The target is cerato-platanin from Polyporales.

Target sequence: MRSSTFASVAALLAFPVVHGQDMGTPMNVSVSFDQTYDNPNNSMDLVACSDGINGLITRNGWTTFGQASGFPNIGGSFAVAGFDSPNCGTCWQLSFAATNKTLNVLAIDVAPLGFNIALEAMNVLTNNASVDLGRVEMTAVQVDATGCEQGGVKKLPPSVHG

Starting minibinder sequence: MRRLRAPLLRQGLMLKDGVPYYFYQVIPKDSGGVKLPIRPMATDEPHPEFEPQLFRFEDEEEAEEALEDIEAELEAAGFREAREEER

Every structure and every change in binding described here was predicted by computer, not measured.

## Design 1: Pro7

The starting sequence served as the template, the best design so far, and received glycine in place of Pro7. This loop proline had grazed the target's Phe83. Predicted affinity fell, and the template was kept. Glycine made no lasting contact with the target, and losing the proline ring probably both loosened the loop and removed a small nonpolar surface beside Phe83.

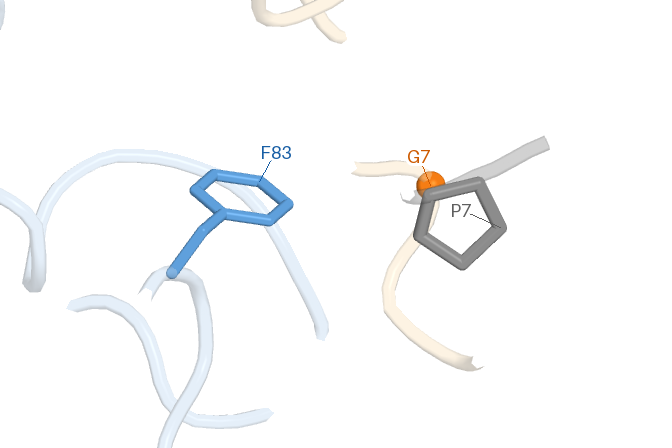
Glycine in place of Pro7 near the target's Phe83, with the old side chain gray, the new residue orange and target residues blue. Throughout, dashed lines are the polar contacts of just the one model drawn; the text goes by what most predictions agree on, which may be fewer bonds.

## Design 2: Lys35

Asparagine went in place of Lys35, on the binder's third strand. The lysine had formed salt bridges with the target's Asp45 and Asp51, lain against Asp45, and hydrogen-bonded to Ser50 and the Asp45 backbone. The substitution was predicted to be harmless but brought no gain, so it was not kept. Asparagine only brushed Asp45, while the binder's Gln25 gained a hydrogen bond to the target's Asp109. That bond may have offset the loss, or the salt bridges may have been worth little, as is common for charges exposed to water.

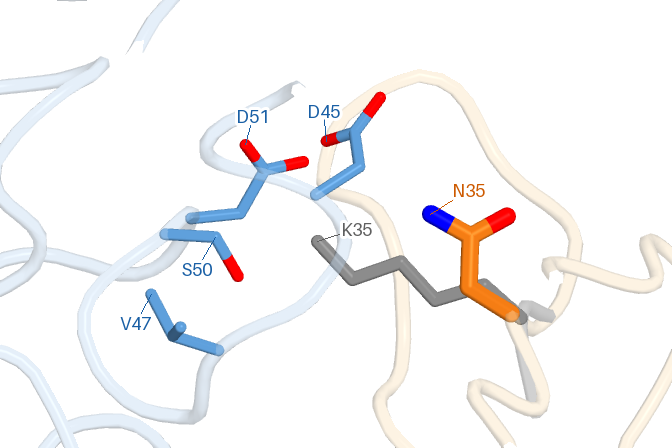
Asparagine in place of Lys35, with the target's Asp45, Val47, Ser50 and Asp51.

## Design 3: Gln25

This design carried phenylalanine in place of Gln25, a second-strand residue in light contact with the target's Leu46, Val47, Ala48, Asp109 and Val110. The substitution was predicted to be harmful and was dropped. The ring did settle against Val47 and Ala48. The binder's Arg39 also gained a salt bridge to the target's Asp34, and the binder's Ala42 backbone a hydrogen bond to the target's Arg135. These gains do not explain the result, though a bulky ring unable to hydrogen-bond may be a poor neighbor for Asp109.

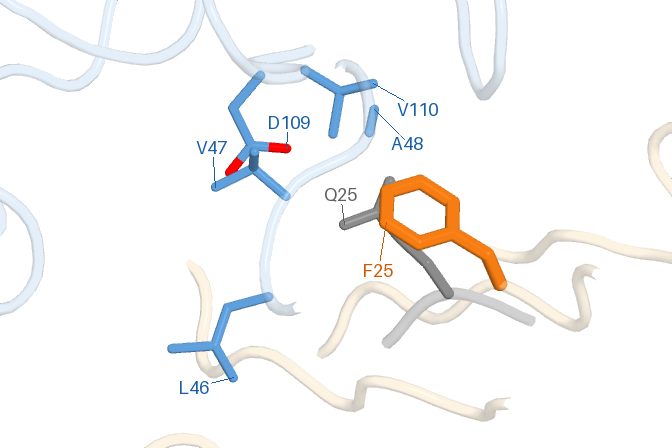
Phenylalanine in place of Gln25, with the target's Leu46, Val47, Ala48, Asp109 and Val110.

## Design 4: Lys29

Further along the second strand, glutamine was put in place of Lys29, which had formed salt bridges with the target's Asp45 and Asp51. Predicted affinity dropped, leaving the template unchanged. Glutamine managed a hydrogen bond to Asp51, but the binder's Pro28 lost contact with the target's Phe83, and the binder's Asp30 lost its backbone hydrogen bond to Asp51. The positive charge probably helped hold this stretch against the acidic patch.

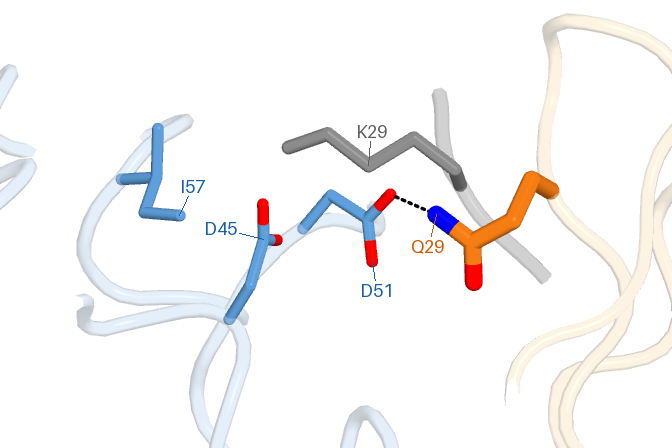
Glutamine in place of Lys29, with the target's Asp45, Asp51 and Ile57.

## Design 5: Arg39

Alanine was introduced in place of Arg39, a third-strand residue that had formed a salt bridge with the target's Asp109. Predicted affinity fell sharply, and the design was set aside. The binder could no longer be placed reliably on the target, so there were no new contacts to read. A methyl group was probably too small to reach the surface that arginine had engaged.

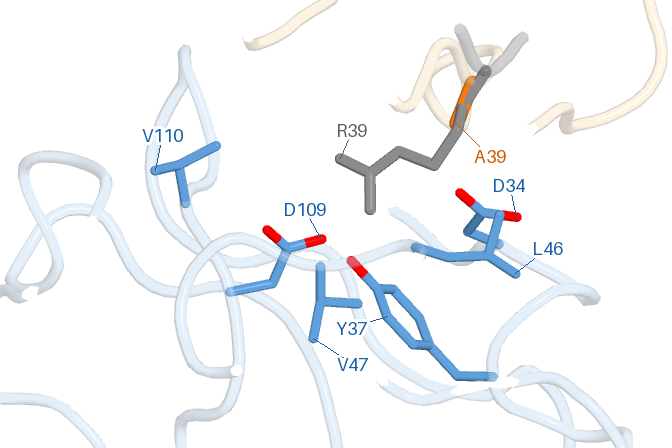
Alanine in place of Arg39, overlaid on the template's pose, with the target's Asp34, Tyr37, Leu46, Val47, Asp109 and Val110.

## Design 6: Gln53

On the fourth strand, isoleucine went in place of Gln53, which had made only glancing contact with the target's Leu46. Predicted affinity held about level, and the template stayed. Isoleucine's contact with Leu46 was just as faint. A greasier side chain presumably gains little where it cannot bury itself against the target.

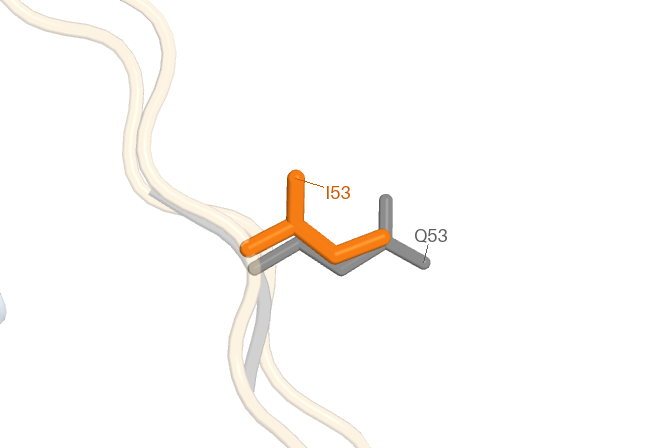
Isoleucine in place of Gln53, with no target residue close enough to be drawn.

## Design 7: Arg39

Here serine stood in place of Arg39, the salt-bridge partner of the target's Asp109. The substitution was predicted to be very harmful and was not carried forward. As with alanine, no trustworthy binding arrangement emerged. Serine can hydrogen-bond but is hardly longer than alanine, which suggests that polarity without reach was not enough.

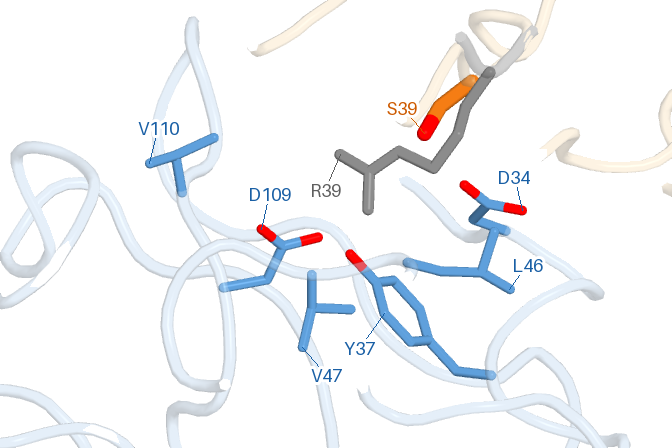
Serine in place of Arg39, overlaid on the template's pose, with the target's Asp34, Tyr37, Leu46, Val47, Asp109 and Val110.

## Design 8: Ala42

Glutamate was placed in the loop after the third strand, in place of Ala42, which had lightly touched the target's Phe33. Predicted affinity plunged, and the template was retained. The binder's position on the target became uncertain, so the cause can only be guessed. A longer, charged side chain may not have fitted where the loop approached the target.

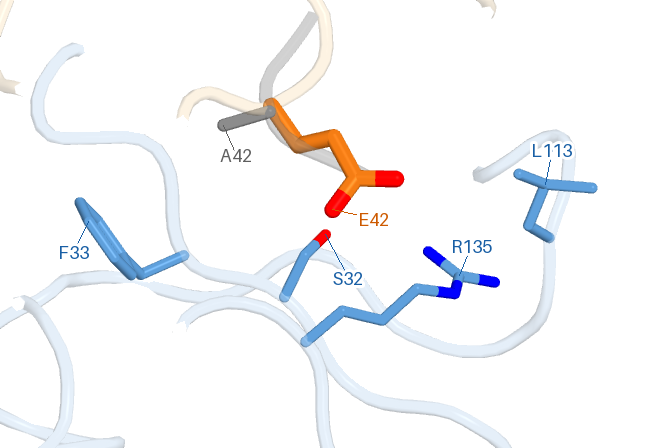
Glutamate in place of Ala42, overlaid on the template's pose, with the target's Ser32, Phe33, Leu113 and Arg135.

## Design 9: Arg39

This design had histidine in place of Arg39, whose side chain had paired with the target's Asp109. Predicted affinity rose sharply, and the design became the template. Histidine hydrogen-bonded to the target's Asp34 and nestled against Asp34, Thr36 and Tyr37. The binder's Pro7, Leu13 and Phe23 gained contacts with the target's Gly82, Pro112 and Ala111, respectively. Meanwhile, the binder's Asp30 lost its hydrogen bond to the target's Gly52 backbone, and Lys35 lost its packing against the target's Asp45 and its salt bridge to Asp51.

The salt bridge to Asp109 was therefore dispensable. Taken together, the substitutions at position 39 suggested a need for enough bulk to reach the target, best met by a compact ring that could both pack and hydrogen-bond.

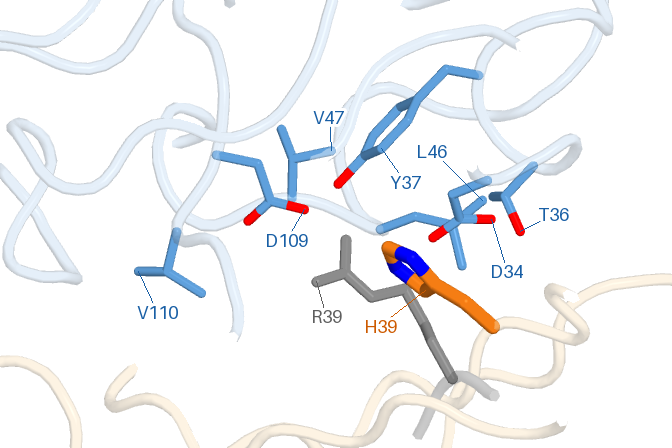
Histidine in place of Arg39, with the target's Asp34, Thr36, Tyr37, Leu46, Val47, Asp109 and Val110.

## Design 10: Ile27

The His39 template received valine in place of Ile27, a second-strand residue that had rested against the target's Ala48 and Phe83. This was predicted to be severely harmful, and isoleucine stayed. No dependable model of the complex resulted. Valine keeps isoleucine's branched, nonpolar character but is a carbon shorter, so it may have left a gap against this hydrophobic patch.

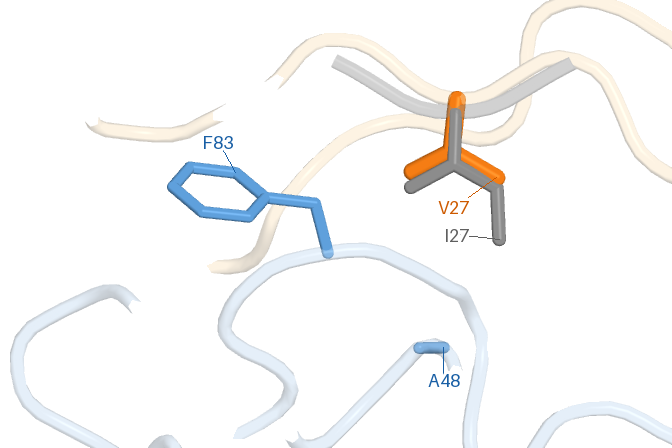
Valine in place of Ile27, overlaid on the template's pose, with the target's Ala48 and Phe83.

## Design 11: Val19

Arginine went in place of Val19, a second-strand residue with no persistent target contact. The substitution was predicted to be helpful, and this design, carrying Arg19 and His39, became the template. Arginine itself only skimmed the target's Val131. However, the backbones of the binder's Pro40 and Thr43 gained hydrogen bonds to the target's Thr36 and Gln35, respectively, while the binder's Leu13 and Gln25 lost their packing against the target's Pro112 and Val110. The benefit was probably indirect, perhaps a better seating of the segment after His39.

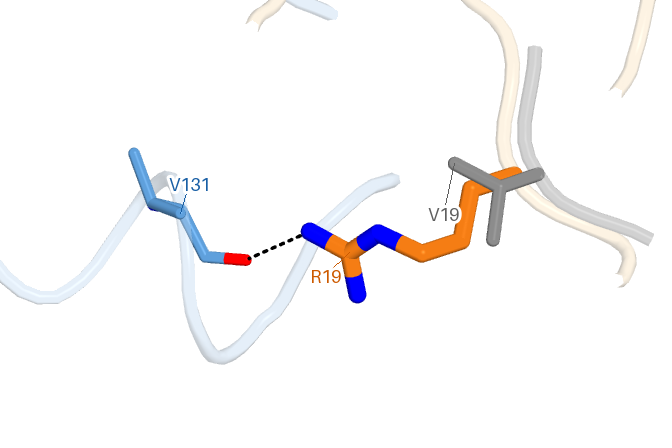
Arginine in place of Val19, with the target's Val131.

## Design 12: Lys35

Serine was put in place of Lys35, which in this template hydrogen-bonded to the target's Ser50 and the backbones of Asp45 and Val47. Predicted affinity fell steeply, so lysine remained. Serine scarcely reached Asp45, and the binder shifted on the target. Its Leu13, Ile27 and Lys29 gained contacts with the target's Pro112, Val47 and Asp45, respectively, but its Pro7 lost its packing against Gly82 and Phe83 and its backbone hydrogen bond with Phe83. Serine was probably too short to anchor the strand. Asparagine had been tolerated in an earlier template, so the difference could reflect either its greater length or the changed setting.

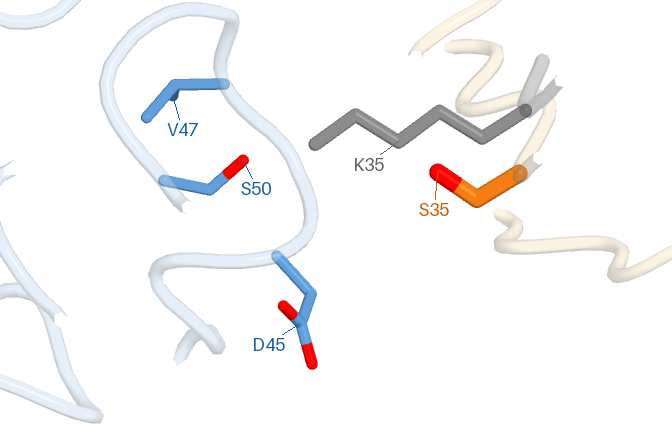
Serine in place of Lys35, with the target's Asp45, Val47 and Ser50.

## Design 13: Arg87

At the binder's C-terminus, phenylalanine stood in place of Arg87, which had loosely touched the target's Pro112, Leu113 and Arg135. The substitution was predicted to be strongly harmful and was discarded. The ring lay against Pro112, and the binder's Lys35 gained a salt bridge to the target's Asp45. But the binder's Pro7 lost its backbone bond with the target's Phe83, Phe23 lost contact with the target's Ala111, and Asp30 lost its packing against the target's Gly52. Accommodating the ring may have pulled the binder away from more valuable contacts.

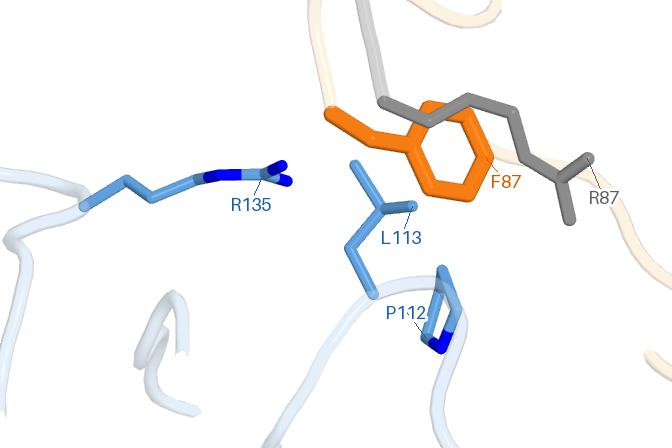
Phenylalanine in place of Arg87, with the target's Pro112, Leu113 and Arg135.

## Design 14: Met41

Asparagine was introduced in place of Met41, a loop residue that had leaned on the target's Asp34 and shared a backbone hydrogen bond with Gln35. Predicted affinity fell by a wide margin, and the template stood. Asparagine only grazed the target's Phe33, Asp34 and Gln35. The binder's Pro46 gained contact with the target's Val131, but its Pro40 and Thr43 lost their backbone hydrogen bonds, and its Asp30 lost its packing against the target's Gly52. Methionine's long nonpolar side chain had probably held the loop where its backbone could bond.

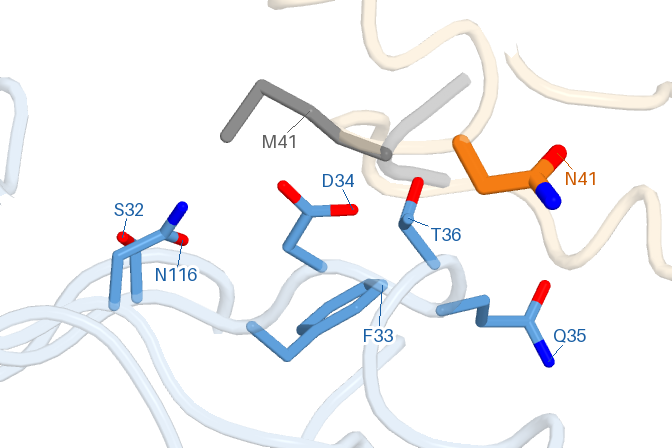
Asparagine in place of Met41, with the target's Ser32, Phe33, Asp34, Gln35, Thr36 and Asn116.

## Design 15: Ala77

In the binder's helix, arginine went in place of Ala77, which had no stable contact with the target. Predicted affinity was essentially unchanged, and the substitution was not kept. Arginine did not engage the target either, although the backbone of the binder's Arg87 gained a hydrogen bond to the target's Arg135. The position probably lay too far from the interface to matter.

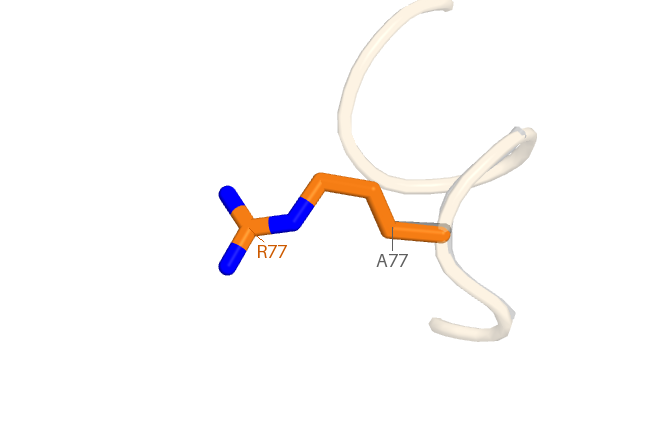
Arginine in place of Ala77, with no target residue close enough to be drawn.

## What the predictions favored

The best design was design 11, with histidine in place of Arg39 and arginine in place of Val19. Its predicted affinity was far above that of the starting sequence, and its interface was modelled with confidence.

Best design sequence: MRRLRAPLLRQGLMLKDGRPYYFYQVIPKDSGGVKLPIHPMATDEPHPEFEPQLFRFEDEEEAEEALEDIEAELEAAGFREAREEER

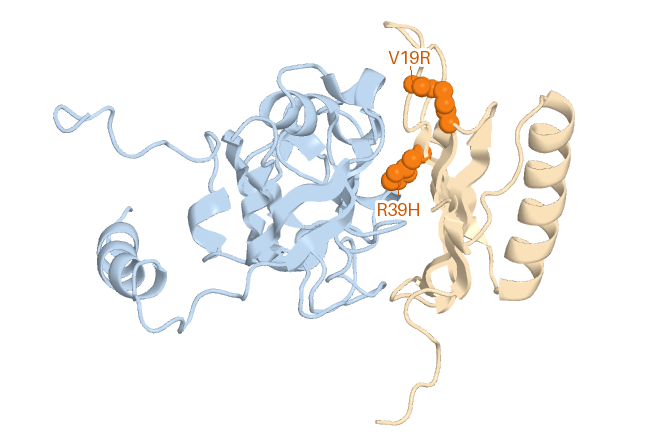
The whole complex, with the target pale blue, the binder pale orange and the side chains that differ from the start as orange spheres.

Against the target's Asp34 to Tyr37, the predictions favored a hydrogen-bonding ring, His39, followed by a closely seated segment with Pro40, nonpolar Met41, small Ala42 and Thr43. Around the target's Gly82, Phe83 and Ala48, they favored the snug nonpolar shapes of the binder's Pro7, Ile27 and Pro28. The target's stretch from Asp45 to Asp51 suited the long, hydrogen-bonding Lys35, and Lys29 was preferred to glutamine in the starting template. Polar Gln25 met the target's Asp109, and Arg19 seemed to help indirectly. The binder's Phe23 covered the target's Val110 to Pro112, and its Pro37, Pro52, Leu54 and Arg56 flanked the target's Asp45 and Leu46, though none of these was varied.

The predictions disfavored very small side chains at binder positions 35 and 39, trimming Pro7 or Ile27, asparagine at 41, glutamate at 42, and phenylalanine at 25 or 87. A new contact was favored only when the interface as a whole stayed well seated.